Client: My target is a ribonuclease H1-like protein from Pelmatolapia mariae, possibly a single domain of it.

Target sequence: MEGAEDLFTDACCFRDEKEGLKAGYAVVSKRGEQLEVIKAAKLEGQQSAQRAEVIALIEALKYAQGKKINIYTDSAYAFGAAHVELGQWKRAGFLTTNQQPIKHEKEMKALEEALEGPLEVAIIKCKGHDDSATWVARGNRAADEAAS

Starting minibinder: QKKQIYFQSESPLQRLLSRLSRAAQTGDPEVIQLSDMFLKAYFLALDKLEEELEASNDDDDDDDDDDDLLFEFFKQLFSEENFKKVKKVLEKF

Modelled complex:
């Protein structure tokens, strides 16, 4: 997208022998060859790789408030969640059928709110752990490293 | 007003979800109910995907596999009959 900043999101998740499952996430901005870590943090609360991916997307959208942004994610979960929050939840009052809880409900509400912030945003699904020299692969690797 | 959100590199399943969500905005009760069924199956498939990825305990995070697994899980939850209904509904929009 012309005039847009490129943001890359990713998460990591590993099992610690003493503490169990631990996750982290990152948002990295890429401008030409310049890389800047916008946010990198350990996940608080429930440790889940998919929750971490969604939070990274939320943080990228918060950074993008009032801006034109391309956001890259390699997570089918986070990408799918954004689709749902943009369309179905807003329009149809999603809980009309049976009020079944959706996993990570707080994060889904936060995602819905964050999607309203940017002036213009493209959410782009990319390959994870792509070793190629492409612009997108380099950005994704930077976010993956920052999330560790 | 120019607040626009774009999705790129969508899987076929995600394209259907987007189109169905847009069609549900018309307020048609049948479309809304079908959208809810689709969405529920989609989230259940995402939950199964999360379980599969965590059970592997492996850093091999190939996103092509993730989309294929998601589709397979979704097919188990969303019948062929319901796919036909979705396609028929979307012909109107």
């Amino acid at each position: 997208m012309e005039g847009a900043e490129d943001l890359f999101t990713d998460a990591c998740c590993f099992r610690d022998e003493k503490e169990g499952l631990k996750a982290g996430y990152a948002v990295v901005s890429k401008r030409g060859e310049q890389l800047e870590v916008i946010k990198a943090a350990k996940l608080e609360g429930q440790q889940s790789a998919q929750r971490a991916e969604v939070i990274a997307l939320i943080e990228a959208l918060k950074y993008a408030q009032g801006k034109k942004i391309n956001i890259y994610t390699d997570s089918a979960y986070a990408f799918g969640a954004a689709h749902v929050e943009l369309g179905q939840w807003k329009r149809a009052g999603f809980l009309t059928t049976n009020q079944q809880p959706i996993k990570h409900e707080k994060e889904m509400k936060a995602l819905e709110e964050a999607l309203e912030g940017p002036l213009e945003v493209a959410i782009i699904k990319c390959k994870g752990h792509d070793d190629s020299a492409t612009w997108v692969a380099r950005g994704n690797r930077a976010a993956d490293e920052a999330a560790s | 007003q120019k607040k626009q959100i774009y999705f790129q590199s969508e899987s076929p399943l995600q394209r259907l979800l987007s189109r169905l969500s847009r069609a549900a905005q018309t307020g048609d009760p049948e479309v809304i109910q079908l959208s809810d069924m689709f969405l529920k199956a989609y989230f259940l498939a995402l939950d199964k995907l999360e379980e599969e990825l965590e059970a592997s305990n492996d850093d091999d995070d190939d996103d092509d596999d993730d989309d294929d697994l998601l589709f397979e899980f979704f097919k188990q939850l969303f019948s062929e009959e319901n796919f036909k209904k979705v396609k028929k509904v979307l012909e109107k929009f």

Where does the binder sit?

Consultant: Its strand pairs with the target's strand from V121 to K125, and its first two helices lie against the helical surface around target F79, H83 and V84. All structures and outcomes here are model predictions, untested by experiment.

Client: Each trial alters the working design, initially this starting sequence. Do S9A, S18N and D36P together reduce the binder's affinity?

Consultant: Yes, predicted affinity decreases, and no reliable pose emerges. Binder S9, in a loop, originally rests on target K125, while S18 and D36 only graze the target. Proline may disrupt the second helix, but its effect is not isolated.

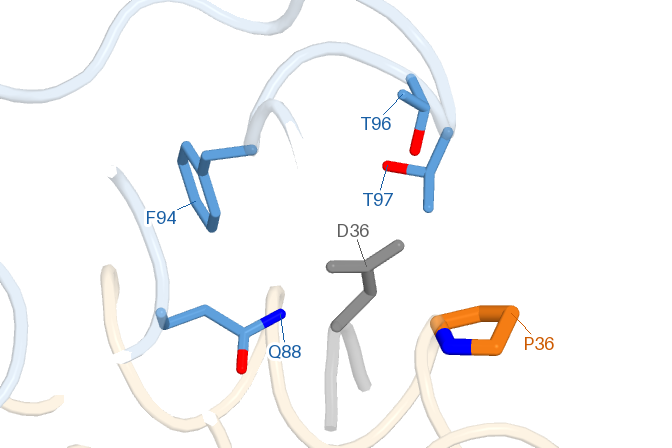
D36P laid onto the earlier pose near target Q88, F94, T96 and T97, with the old side chain gray, the new one orange and target residues blue. The close-ups each come from a single predicted structure, whose polar contacts are dashed; the description keeps to bonds found in a majority of the models.

Client: If Q8E, S21A and Q25A go in, is the complex more or less stable?

Consultant: About equally stable in the model. Binder E8 keeps the backbone hydrogen bonds to target I123 and K125 and still lies against I124. The two first-helix positions have little target contact before or after.

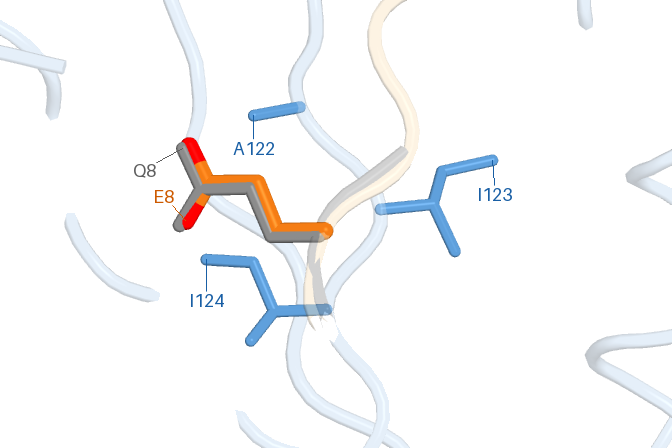
Q8E with target A122, I123 and I124.

Client: Do S9T and S18N leave binding unchanged?

Consultant: Yes, predicted binding is essentially unchanged. Binder T9 adds a hydrogen bond to the target's K125 backbone, and N18 adds one to target H83. New hydrogen bonds need not pay, since polar groups give up water to form them.

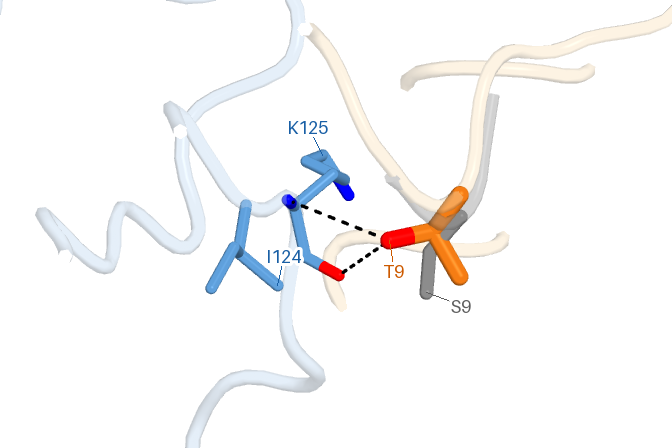
S9T with target I124 and K125.

Client: Does F7Y reduce affinity?

Consultant: No, computed affinity seems steady. The ring on the binder's strand stays among target F79, A82, H83, L86 and I123, and its new hydroxyl bonds to the A82 backbone. Binder E10 meanwhile loses F79 and H83, perhaps offsetting that.

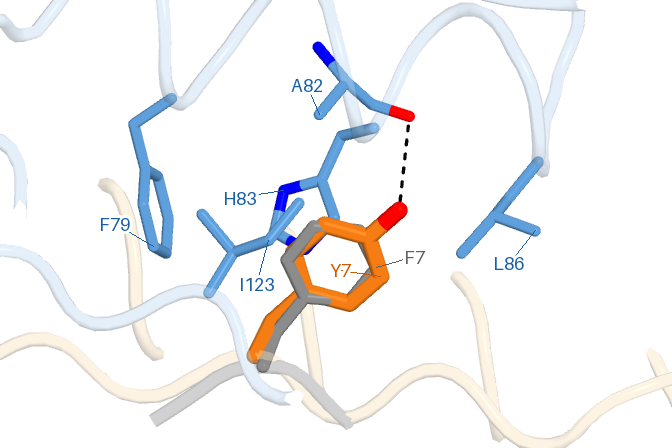
F7Y with target F79, A82, H83, L86 and I123.

Client: With E54M, is the complex more or less stable?

Consultant: About equally stable, by prediction. Either side chain at this second-helix position only brushes the target around S48, so methionine probably finds little to bury itself against.

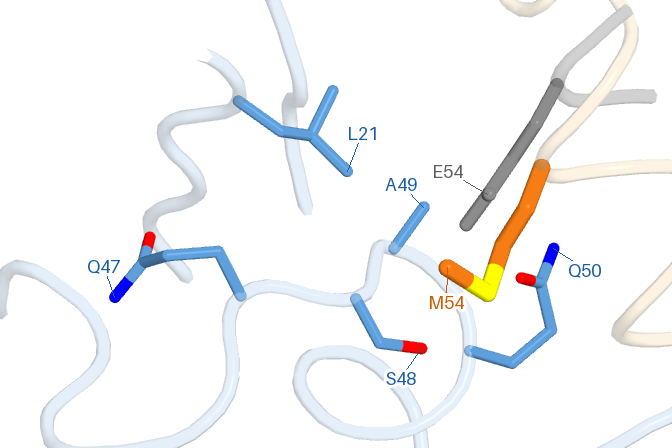
E54M with target L21, Q47, S48, A49 and Q50.

Client: Does Q14E leave binding unchanged?

Consultant: No, predicted binding goes up. In the binder's first helix, glutamine lies against target F79 and H83. Glutamate keeps F79 and forms a salt bridge with target K125. That charge pairing plausibly explains the gain, although the pose also shifts and binder E10 loses its contacts. Q14E enters the working design.

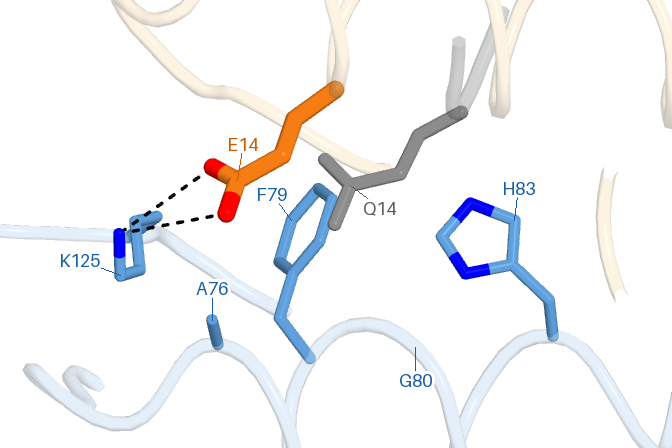
Q14E with target A76, F79, G80, H83 and K125.

Client: Do K3E and F7I reduce affinity?

Consultant: Yes, modelled affinity decreases. Binder K3, in a loop, donates hydrogen bonds to the target backbone at E116 and P118. Glutamate cannot, and lies against target W89 instead. Binder I7, smaller than phenylalanine, loses target L86 and I123. Either loss could matter.

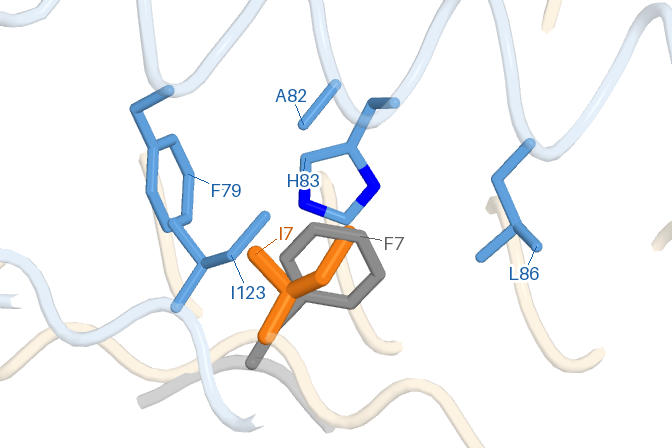
F7I with target F79, A82, H83, L86 and I123.

Client: If F7L, Q8I and S9N go in, is the complex more or less stable?

Consultant: Less stable, the model suggests, with a shifted pose. Binder L7 loses target A82, I8 preserves the strand pairing, and N9 trades packing on target F79 for a hydrogen bond to the K125 backbone. This pocket may prefer an aromatic ring at position 7, though neither aliphatic replacement comes alone.

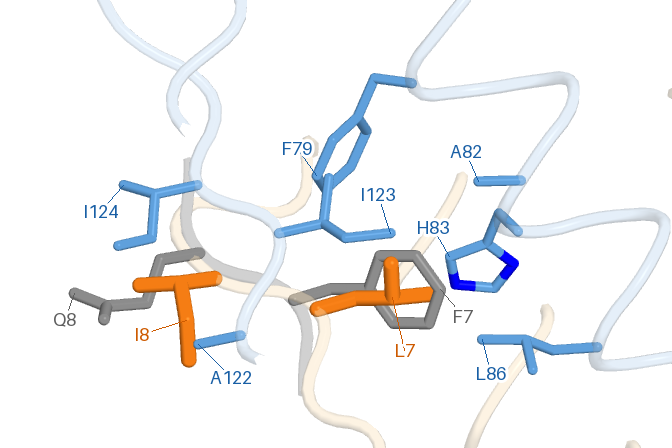
F7L and Q8I with target F79, A82, H83, L86, A122, I123 and I124.

Client: Do Y6W, E14W and E50Q leave binding unchanged?

Consultant: No, predicted binding falls sharply, with no dependable pose. Binder Y6 normally covers target E120 and A122, while E14 and E50 pair with target K125 and K103. Removing both charges while adding two bulky rings may be too much, but the causes cannot be separated.

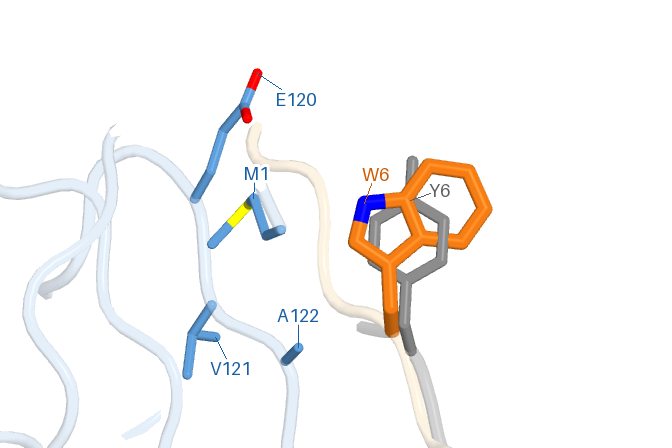
Y6W with target M1, E120, V121 and A122.

Client: Do K3H, Y42L and L46K reduce affinity?

Consultant: Yes, computed affinity drops steeply, and the pose is again uncertain. Besides replacing the hydrogen-bonding K3, this alters the binder's second helix, where Y42 bonds to the target's A76 backbone and covers G80, and L46 meets target A76 and Y77. Leucine lacks the hydroxyl, and lysine brings charge to a largely nonpolar patch, so both are suspects.

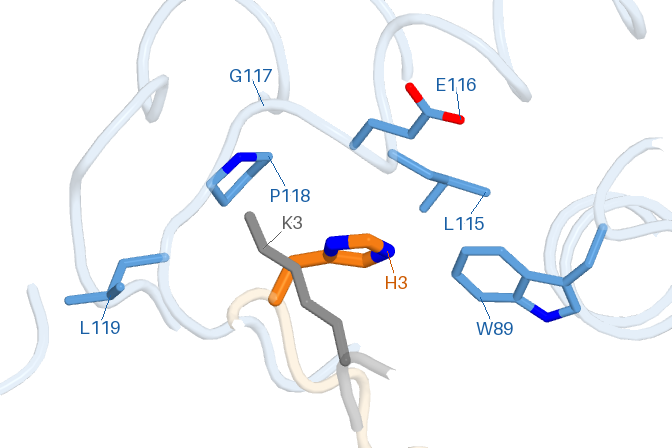
K3H with target W89, L115, E116, P118 and L119.

Client: With Q8M, E14H and L39K, is the complex more or less stable?

Consultant: It is predicted to be less stable, and the pose moves. Binder M8 adds contact with target A122, and position 39 in the second helix switches from target Q88 to W89. Binder H14 keeps target F79 but loses the K125 salt bridge, a plausible contributor.

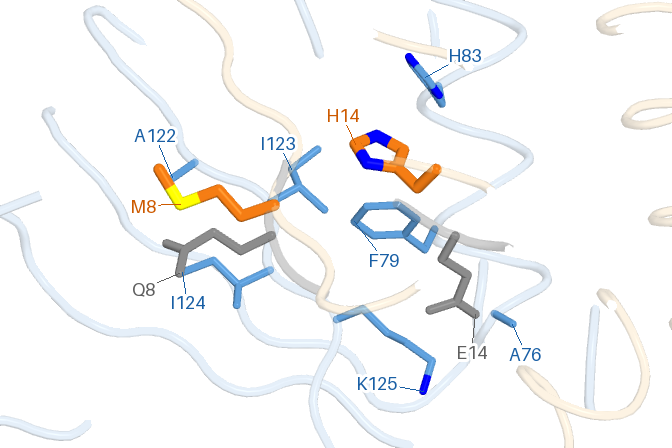
Q8M and E14H with target A76, F79, H83, A122, I123, I124 and K125.

Client: Do D47E and D63S leave binding unchanged?

Consultant: Yes, about unchanged in the prediction. Binder position 47 loses its salt bridge to target K103, and position 63, in the third helix, loses its hydrogen bond to the target's G128 backbone. These links look dispensable, although new contacts elsewhere may compensate.

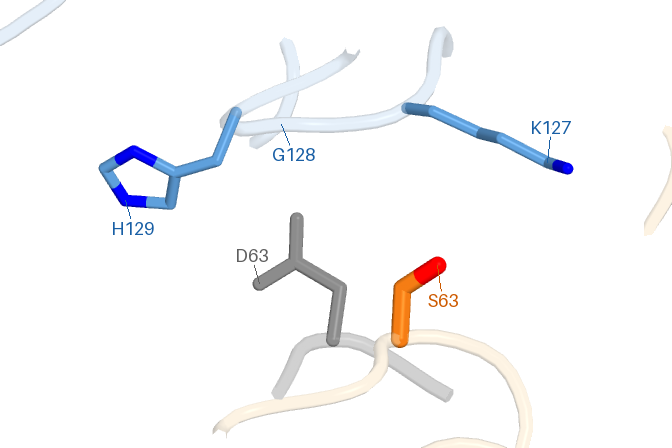
D63S with target K127, G128 and H129.

Client: Do I5V, I32L and E50L reduce affinity?

Consultant: No, modelled affinity holds steady despite a shifted pose. On the binder's strand, V5 keeps target V121 and exchanges E85 and L115 for L86. Binder position 32 moves from target R91 to W89 and F94, and L50 gives up the salt bridge to target K103, again suggesting that this lysine is an optional partner.

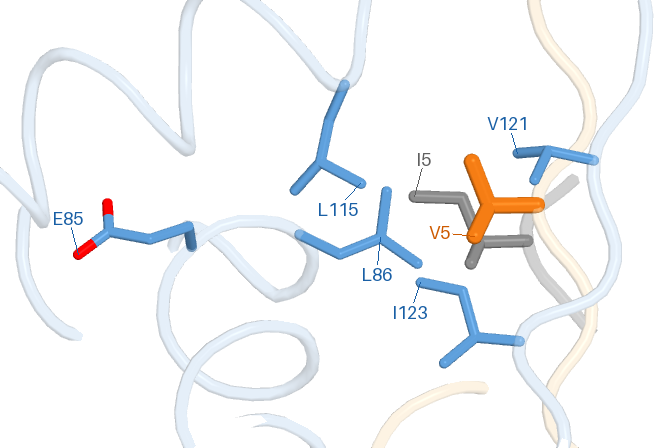
I5V with target E85, L86, L115, V121 and I123.

Client: If Y6M, F7Y and Q8E go in, is the complex more or less stable?

Consultant: More stable, according to the model. The strand pairing persists. Binder M6 keeps target A122 and swaps E120 for M1, Y7 bonds to the target's A82 backbone, and E8 keeps glutamine's contacts. F7Y and Q8E appear in earlier neutral trials, which hints at M6, but on a different background. All three join the working design.

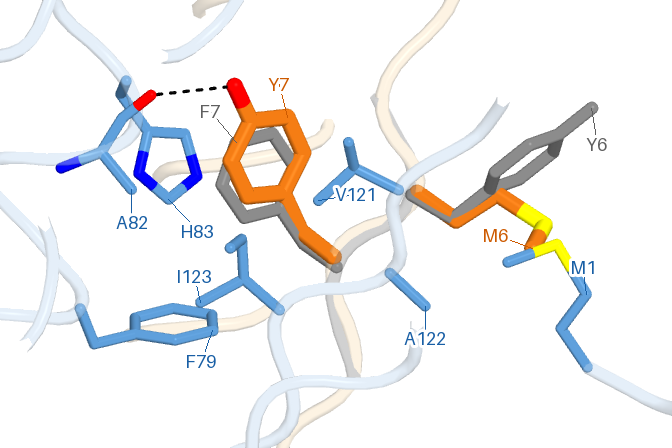
F7Y and Y6M with target M1, F79, A82, H83, V121, A122 and I123.

Client: Do E8I, E14V and D64Y leave binding unchanged?

Consultant: No, expected binding goes far down. Binder I8 retains the strand contacts, but V14 loses the salt bridge to target K125, and Y64, in the third helix, loses the one to K127 and makes no lasting contact. Stripping three acidic groups probably suits this lysine-bearing stretch poorly.

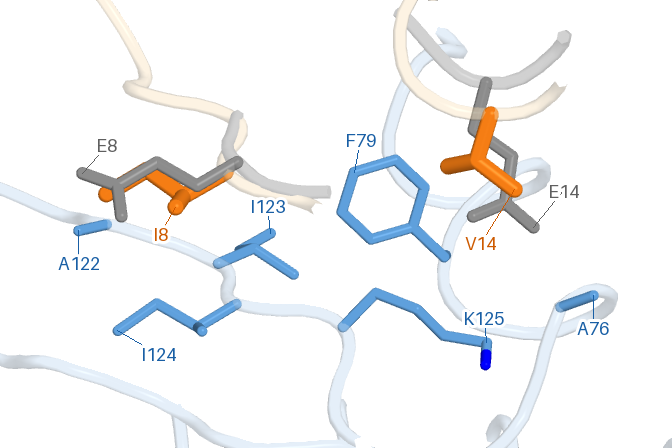
E8I and E14V with target A76, F79, A122, I123, I124 and K125.

Client: Do I5D, M6I and D60G reduce affinity?

Consultant: Yes, predicted affinity decreases. Binder I5 nestles against target L115 and V121, which aspartate hardly reaches. Binder I6 loses target M1, K3 loses its hydrogen bonds, and loop position 60 stays clear of the target. A charge facing nonpolar side chains is the likeliest cause, though unproven.

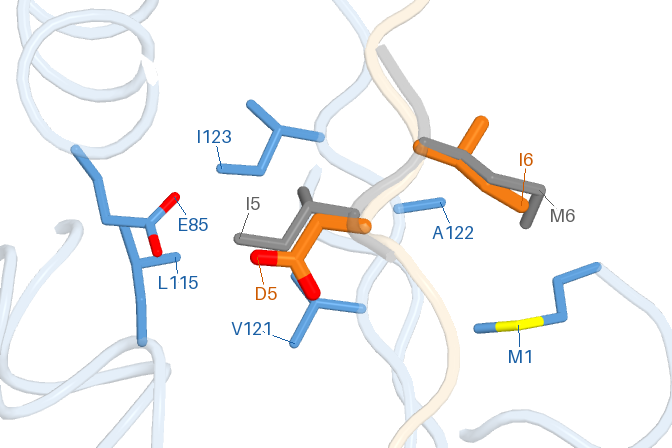
M6I and I5D with target M1, E85, L115, V121, A122 and I123.

Client: With Q4H, is the complex more or less stable?

Consultant: About equally stable, as computed. In the loop before the binder's strand, glutamine only skims target V121, and histidine only skims E120 and V121. The working design keeps Q4.

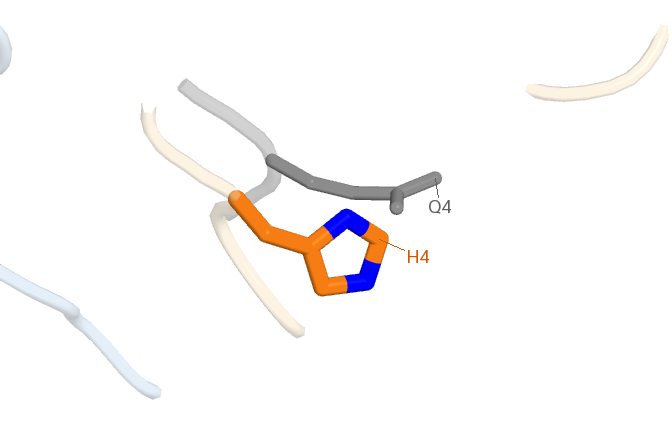
Q4H, with no target residue close enough to be drawn.

Client: Do Q4H and M6H together leave binding unchanged?

Consultant: No, predicted binding goes up, and both are kept. Binder H6 leaves target M1 and hydrogen-bonds to E120. Binder H4 now bonds to the target backbone at L115 and V121 and lies against E116 and L119, while binder K3 releases its hydrogen bonds. Since Q4H alone is neutral, M6H makes the difference here, possibly by helping H4 settle; it may not work alone.

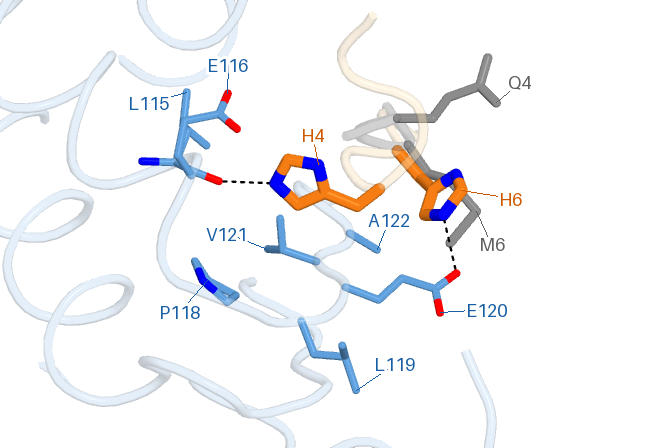
M6H and Q4H with target L115, E116, P118, L119, E120, V121 and A122.

Client: Which design is best overall?

Consultant: That last one, carrying Q4H, Y6H, F7Y, Q8E and Q14E. It is predicted to bind far better than the start, with a confidently modelled interface.

Final sequence: QKKHIHYESESPLERLLSRLSRAAQTGDPEVIQLSDMFLKAYFLALDKLEEELEASNDDDDDDDDDDDLLFEFFKQLFSEENFKKVKKVLEKF

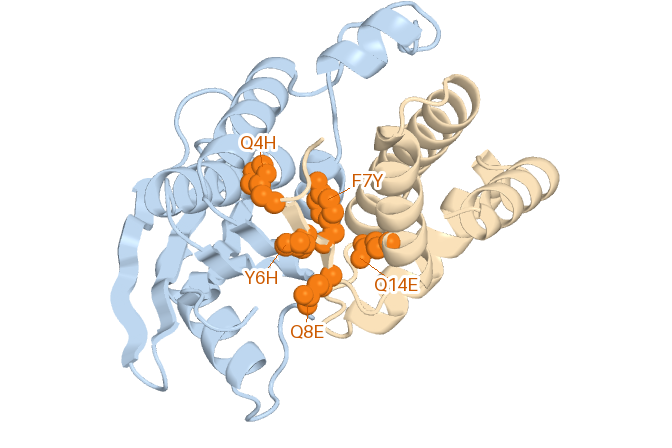
The final complex, with the target pale blue, the binder pale orange and side chains that differ from the start as orange spheres.

Client: What does this target want from a binder?

Consultant: The predictions favor a strand paired with target V121 to K125. Along it, they favor a nonpolar residue at binder position 5 against target V121, an aromatic ring at 7 beside target F79, A82 and H83, and histidines together at 4 and 6. Position 8 accepts glutamine or glutamate.

In the helices, the clearest preference is glutamate at binder position 14, facing target K125. Binder L39, F43, Y42 and L46 cover the target surface from A76 to V84, and D64 pairs with target K127, though none is examined singly. Salt bridges to target K103 seem optional.

On evidence from combined substitutions, the predictions argue against removing the charge at binder position 14, putting charge at 5 or 46, replacing the ring at 7 with an aliphatic side chain, or placing proline in the second helix.